The target was a calcium/calmodulin-dependent protein kinase II association-domain-containing protein from Chytriomycetaceae.

Target sequence: MSPQPAQKKQKTDTDTMNAEQQTVLNANKNLLEAAVSGDWATYASLVSPELTCFEAEAGCHLVKGLDFHNDNPVNPVVTFLSVDKTAALVAYCHSEISETRIWTRSSSTSNDWKNVHFQRGSGKL

Starting minibinder sequence: GLSREEFDRELHRILRDGQEEYERILESSPPPTTPEEAEENRRRRAGLFERFMRALQELAARQ

Folding the sequences together gives this model.
């Protein structure tokens, strides 16, 4: 009987990403950059008109201007929610805020990722 | 597993149900006047977030 190794939990950084995971992570990074720079055309092109969101606190959005000085998301996790890789979850931390975004695309071979949901935690996850 | 159409339908149901419950929590949670009220409001939102994430995990597992 072979021994059971340590848990299969994957480290949650970009050095474990494959090419398909990178496409949705890139879309997520483009969305964040568009928001920081006020590029509303790019932002709108990446968001579903039916976007849903959960905020941790009612006032968290009002102070986001200072948080936009931070660079990339820290330790992002990309997980596909569907076998055909047309729905994905991207989770990361940034300036004491945790964010999770759900993305969908029209097919397994397209790059038309749209953000359909995001949620923010109060930080310490 | 689920067809693409069934998966999309279930995903959007989870999102819509989550949003409706989140808005209900906000509407029923007046601004807190004590630290205890603030903590209770946080627990209600955390409970929703946990159930929401579990629903997504269960959907993914049905693939």
């Amino acid at each position: 009987m072979s021994p059971q190794p340590a848990q299969k939990k994957q480290k949650t950084d970009t050095d474990t990403m494959n090419a398909e995971q990178q496409t949705v992570l890139n879309a997520n990074k483009n969305l964040l950059e568009a928001a920081v720079s006020g590029d509303w055309a790019t932002y709108a092109s990446l968001v579903s008109p039916e976007l849903t969101c959960f905020e941790a606190e009612a006032g968290c959005h009002l102070v986001k201007g200072l948080d936009f000085h931070n660079d990339n998301p820290v330790n992002p996790v990309v997980t596909f929610l569907s076998v055909d890789k047309t729905a994905a979850l991207v989770a990361y931390c940034h300036s004491e805020i945790s964010e999770t975004r759900i993305w969908t695309r029209s097919s397994s071979t397209s790059n038309d990722w749209k953000n359909v949901h995001f949620q923010r935690g109060s930080g310490k996850l | 597993g689920l067809s693409r159409e069934e998966f999309d339908r279930e995903l959007h149901r989870i999102l819509r149900d989550g949003q409706e419950e989140y808005e209900r929590i906000l509407e029923s949670s007046p601004p807190p006047t004590t630290p205890e009220e603030a903590e209770e409001n946080r627990r209600r939102r955390a409970g929703l977030f946990e159930r929401f994430m579990r629903a997504l995990q269960e959907l993914a597992a049905r693939q």

All structures and effects described here were predicted, and none came from a binding measurement.

## Mutant 1

The binder mutations p.Phe7Met and p.Arg42Glu ranked far worse than the template (the running best, initially the starting design). Phe7, in the first helix, had rested against target Leu81, Ser82 and Ala87; methionine lost Leu81. Arg42 had only grazed target Glu57, and glutamate made no lasting contact. Either mutation could have been responsible.

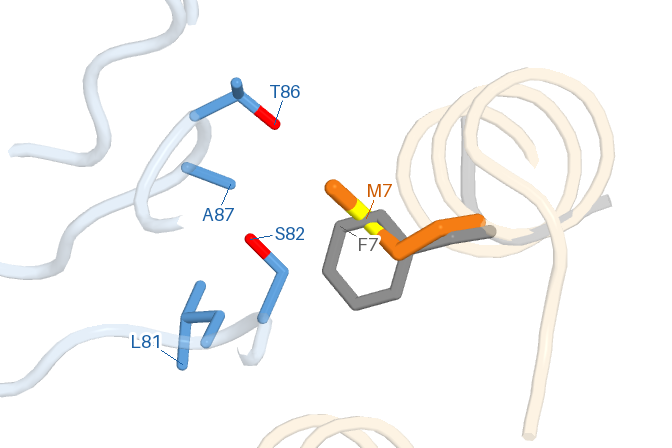
Binder p.Phe7Met near target Leu81, Ser82 and Ala87, with the old side chain gray, the new one orange and target residues blue. Here and below, any dashes link polar atoms that lie close in one sampled model; the discussion ignores those that don't recur across predictions.

## Mutant 2

Combining p.Arg4Leu with p.Leu56Asp gave a large predicted loss, and the binder could not be placed reliably. Arg4 had hydrogen-bonded to the target backbone at Arg105 and Ser106, which a leucine side chain cannot do. Leu56, in the second helix, had touched target Ile102, an unlikely partner for a charge.

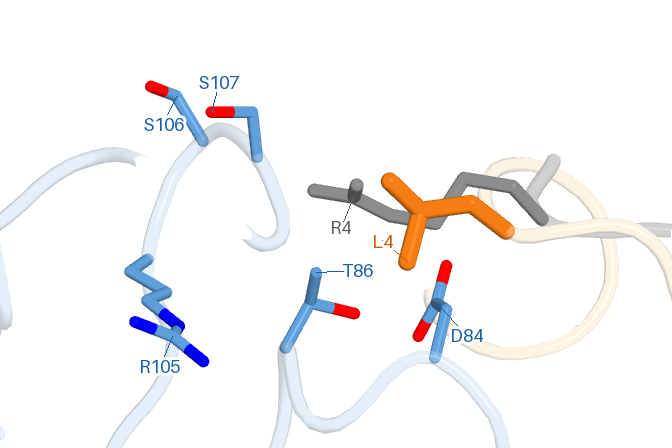
Binder p.Arg4Leu, overlaid on the template's pose, near target Thr86, Arg105 and Ser106.

## Mutant 3

With p.Leu48Phe and p.Leu56Gln, the design was a much poorer predicted binder, of uncertain position. The original leucines had met target Phe54 and Ile102, respectively. Phenylalanine preserved hydrophobic character, so polar glutamine seemed the likelier cause.

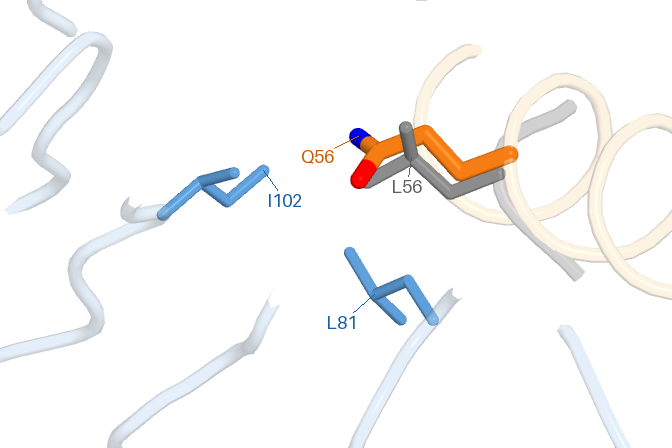
Binder p.Leu56Gln near target Leu81 and Ile102.

## Mutant 4

The pair p.Phe7Tyr and p.Leu56Lys ranked far worse and yielded no dependable pose. Tyrosine added a hydroxyl to the ring that had met target Leu81 and Ala87, while lysine replaced the partner of target Ile102. Both plausibly brought polarity to greasy surfaces.

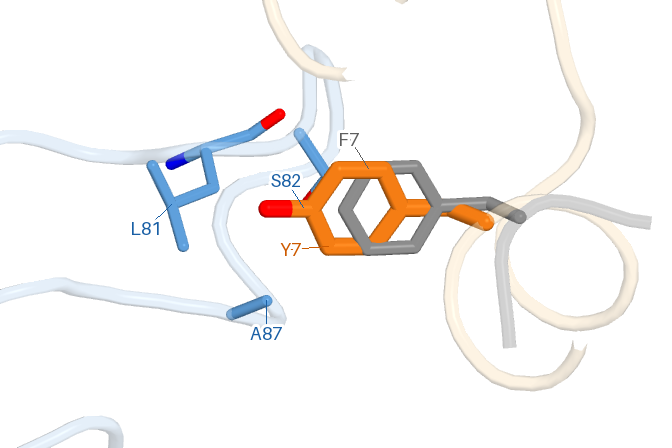
Binder p.Phe7Tyr, overlaid on the template's pose, near target Leu81, Ser82 and Ala87.

## Mutant 5

Together, p.Arg4Thr and p.Gln63His were predicted to destabilize the complex greatly. Thr4 hydrogen-bonded to target Asp84 but gave up arginine's backbone bonds and its contact with target Thr86. At the binder's C-terminus, Gln63 had touched target Ser82 and Val83 and bonded to the Val83 backbone; histidine merely leaned against Val83.

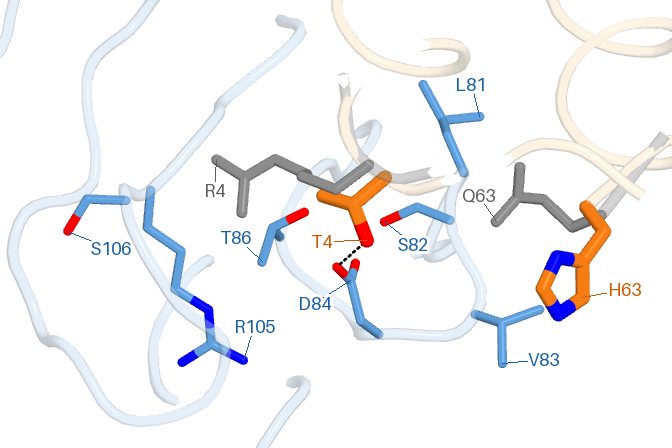
Binder p.Arg4Thr and p.Gln63His with target Ser82, Val83, Asp84, Thr86, Arg105 and Ser106.

## Mutant 6

A large predicted loss followed p.Phe49Leu and p.Gln63Tyr. Leu49 kept phenylalanine's contact with target Phe54 and added target Gln119. Tyr63 only brushed target Leu81 to Val83, without the backbone bond, perhaps because a bulky ring fitted poorly there.

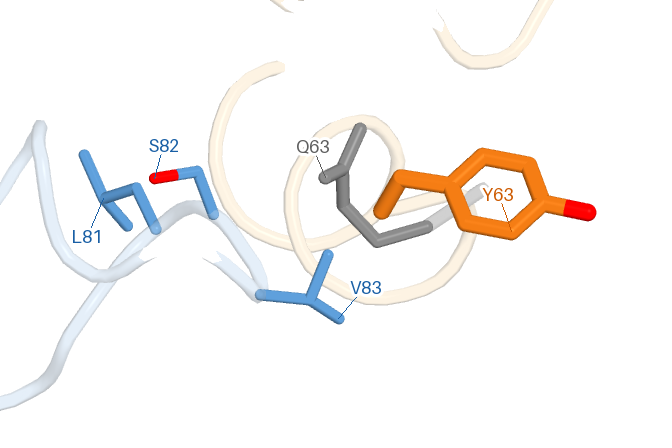
Binder p.Gln63Tyr near target Leu81, Ser82 and Val83.

## Mutant 7

The mutant carrying p.Phe7Arg and p.Leu15Tyr was far less likely to bind, by the model, and lacked a trustworthy pose. Arginine put a charge where Phe7 had covered target Leu81 and Ala87. Tyrosine may have been too large or polar for Leu15's place against target Val116 and His117.

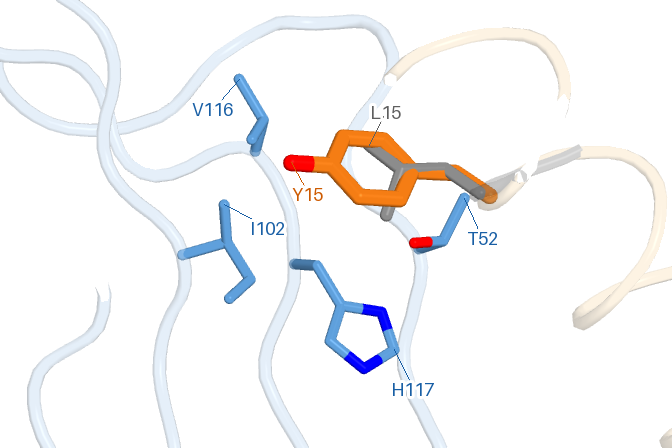
Binder p.Leu15Tyr, overlaid on the template's pose, near target Val116 and His117.

## Mutant 8

Introducing p.Arg4His and p.Asp8Met produced a predicted gain, and this mutant became the template. His4 stayed against target Thr86 and exchanged arginine's backbone bonds for hydrogen bonds to target Asp84 and Thr86. Asp8 had made no persistent contact, whereas Met8, a helical turn from His4, lay across target Thr86 and Thr104. Its flexible, nonpolar chain probably suited the threonine methyl groups, although neither mutation was tried alone.

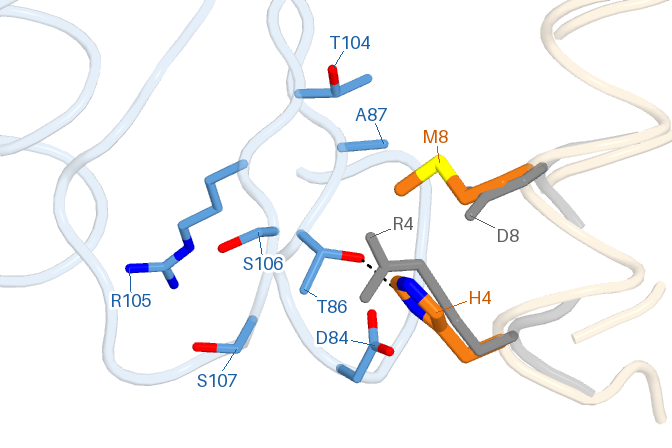
Binder p.Arg4His and p.Asp8Met with target Asp84, Thr86 and Thr104.

## Mutant 9

Adding p.Tyr22Trp and p.Ala60Lys made a better predicted binder, which took over as the template. Tyr22 had touched target Phe54 and bonded to the target Glu55 backbone. Tryptophan lost that bond but spread over Phe54, Glu55 and Ala56, while Lys60 retained alanine's contact with target Leu81. The broader ring may have repaid the lost bond, though lysine could also have contributed.

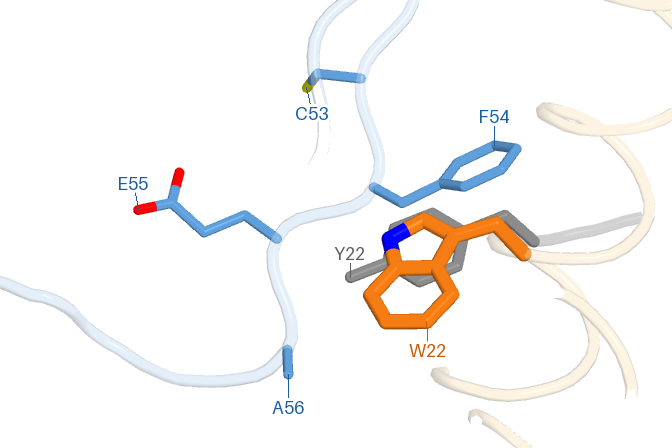
Binder p.Tyr22Trp near target Phe54, Glu55 and Ala56.

## Mutant 10

The ranking hardly moved with p.Leu48His and p.Gln63Ser, so the template was retained. Histidine met target Phe54 as leucine had. Serine lost the bond to the target Val83 backbone and only skimmed the surface. That bond thus appeared dispensable here, and its loss alone probably did not explain mutants 5 and 6.

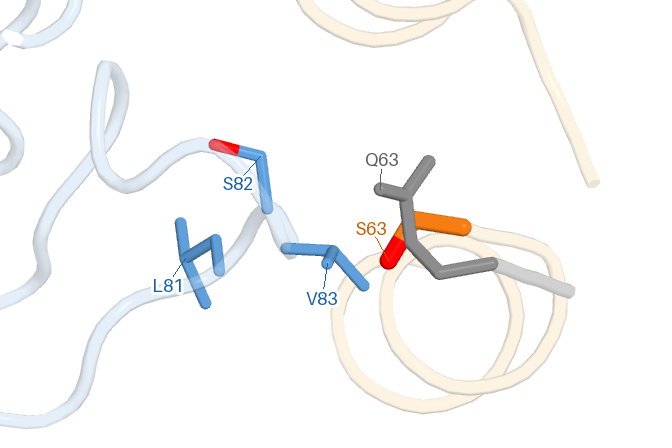
Binder p.Gln63Ser near target Leu81, Ser82 and Val83.

## Mutant 11

Pairing p.Leu26Ile with p.Leu48His was likewise neutral in the predictions. Neither residue at binder position 26 engaged the target consistently. His48 again lay against target Phe54, suggesting that a polar ring could stand in for leucine.

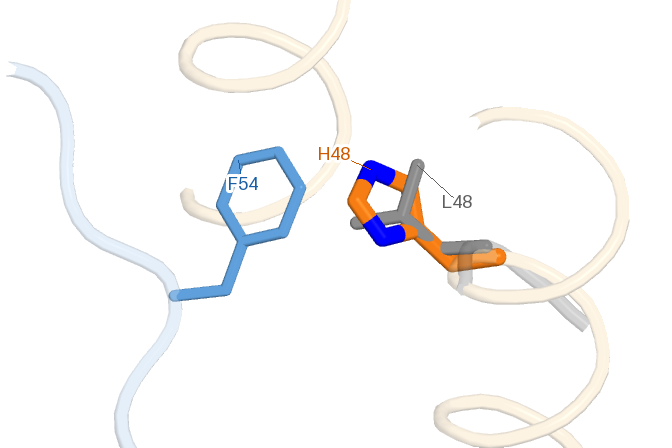
Binder p.Leu48His beside target Phe54.

## Mutant 12

The mutations p.Arg45Met and p.Phe52Trp ranked far below the template. Methionine lost only Arg45's faint contact with target Ala56. Trp52 touched the same target residues as Phe52: Phe54, Ile102, His117 and Gln119. These contacts did not explain the loss, although the larger ring may have crowded the site.

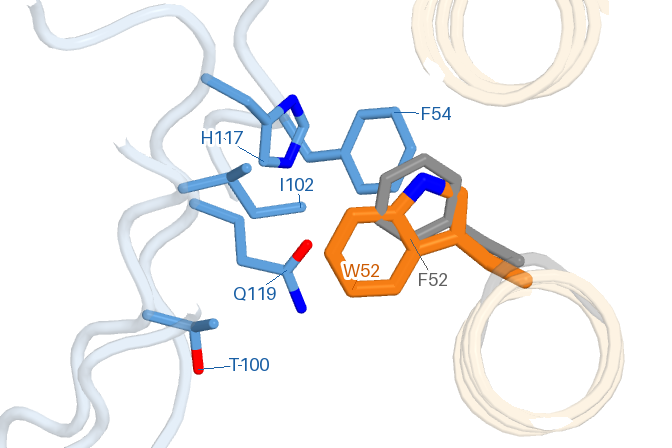
Binder p.Phe52Trp among target Phe54, Ile102, His117 and Gln119.

## Mutant 13

Predicted binding was essentially unchanged by p.Leu48Phe and p.Met53Ser, and the template stood. Phe48 maintained the contact with target Phe54, while serine gave up Met53's marginal contacts with target Leu89 and Gln119. This tolerance of Phe48 strengthened the case against Gln56 in mutant 3.

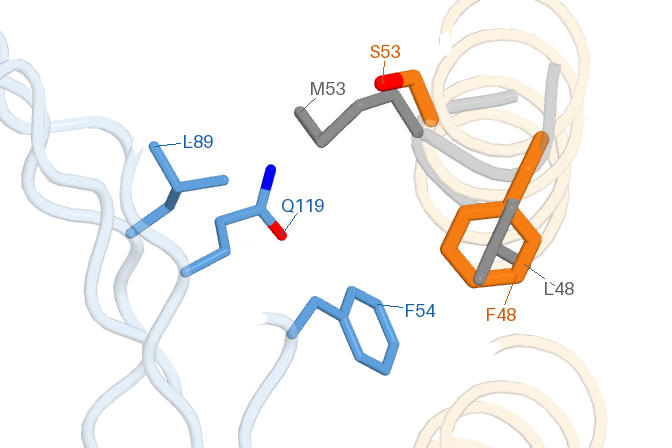
Binder p.Leu48Phe and p.Met53Ser with target Phe54, Leu89 and Gln119.

## Mutant 14

With p.Leu15Gln and p.Leu56Ser came a large predicted loss and no reliable placement. Both leucines gave way to polar residues, presumably depriving target Val116, His117 and Ile102 of hydrophobic cover.

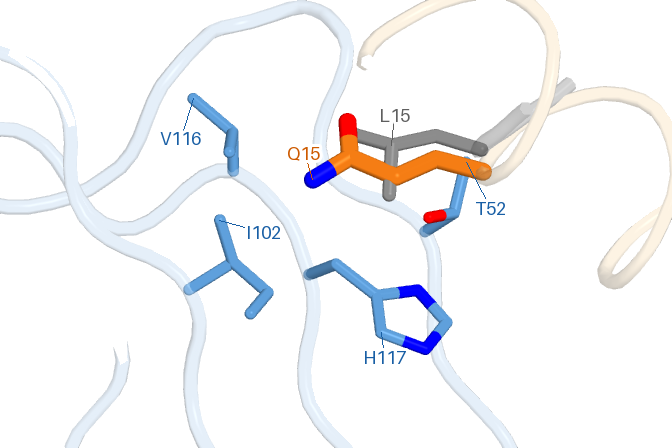
Binder p.Leu15Gln near target Ile102, Val116 and His117.

## Mutant 15

The combination of p.Leu15Asn and p.Phe52Leu was predicted to destabilize the complex severely. Asn15 touched target Thr52 and His117 but lost Val116, the nonpolar partner of Leu15. The smaller Leu52 kept target Phe54 and His117 but no longer reached Ile102 or Gln119.

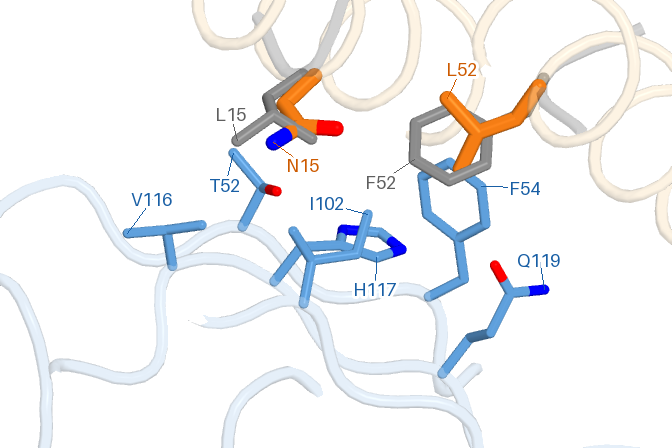
Binder p.Leu15Asn and p.Phe52Leu with target Thr52, Phe54, Ile102, Val116, His117 and Gln119.

## Mutant 16

A mutant with p.Phe49Arg and p.Phe52Met ranked about level with the template and did not replace it. Arg49 kept target Phe54 and added Gln119. Met52 lost the same contacts as Leu52, which pointed toward Asn15 as the trouble in mutant 15, unless Arg49 or methionine's flexibility compensated here.

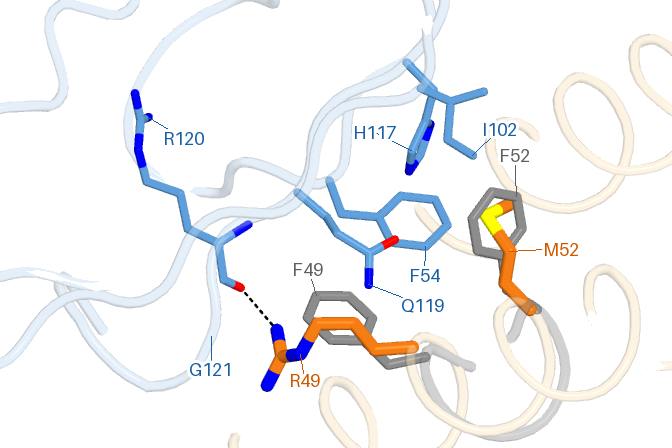
Binder p.Phe49Arg and p.Phe52Met with target Phe54, Ile102, His117 and Gln119.

## Mutant 17

Neither a clear predicted gain nor a loss came from p.Lys60Arg with p.Gln63Ser. Arg60 kept target Leu81, reached Thr79 and bonded to the Phe80 backbone, while Ser63 again shed the bond to target Val83. Arginine's extra contacts brought no evident benefit, and the template stayed.

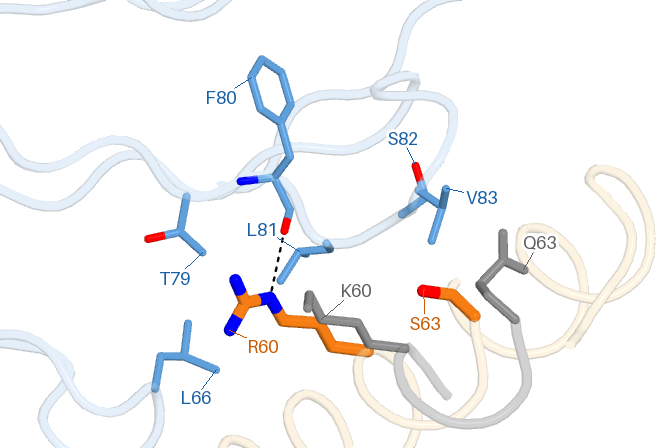
Binder p.Lys60Arg and p.Gln63Ser along target Thr79 to Val83.

## Mutant 18

Substituting p.Gly18Asp and p.Phe52Arg gave a far poorer predicted binder whose pose was unresolved. Gly18 had been just within reach of target Phe54, and Phe52 had nestled against target Phe54 and Ile102. A charge at either position probably disrupted this hydrophobic patch.

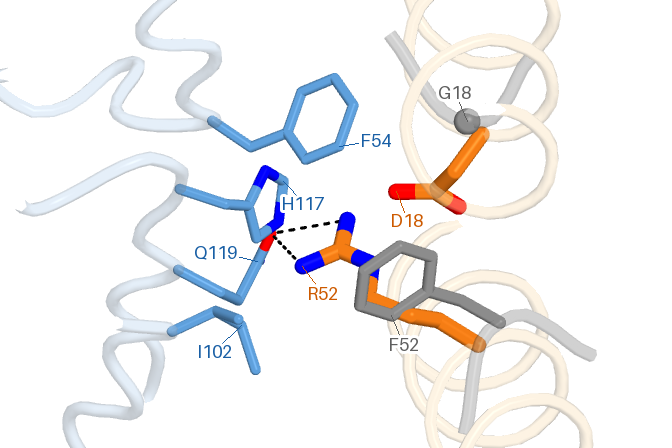
Binder p.Gly18Asp and p.Phe52Arg near target Phe54, Ile102, His117 and Gln119.

## The final design

The best design was mutant 9, carrying p.Arg4His, p.Asp8Met, p.Tyr22Trp and p.Ala60Lys. It ranked better than the start, with a confidently predicted interface.

Final sequence: GLSHEEFMRELHRILRDGQEEWERILESSPPPTTPEEAEENRRRRAGLFERFMRALQELKARQ

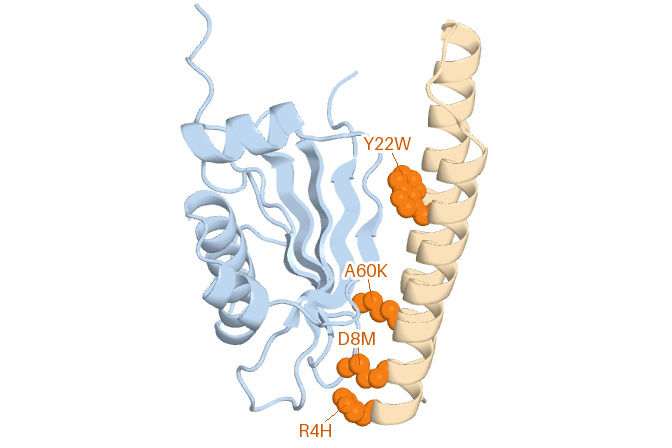
The final complex, with the target pale blue, the binder pale orange and the side chains that differ from the start as orange spheres.

Because mutations came in pairs, individual preferences remained inferences. The predictions favored hydrophobic cover of the target's strands: binder Phe7 on Leu81 and Ala87, Leu15 on Val116 and His117, Leu56 on Ile102, and Phe52 on Phe54, Ile102 and His117. Every mutant altering binder position 7, 15 or 56 ranked far worse, arguing especially against polar or charged residues there. At position 52, only methionine appeared in a tolerated mutant.

Around this core, the predictions favored hydrogen-bonding His4 beside target Asp84 and Thr86, together with nonpolar Met8 over Thr86 and Thr104. They also favored the broad Trp22 ring on target Phe54 to Ala56, together with a long basic residue at binder position 60, beside target Leu81. Binder positions 26, 48 and 53 accepted substitutions, and position 49 accepted arginine. Position 63 tolerated glutamine or serine, whereas rings there, like a charge at position 18 or 52, occurred only in much poorer predicted binders.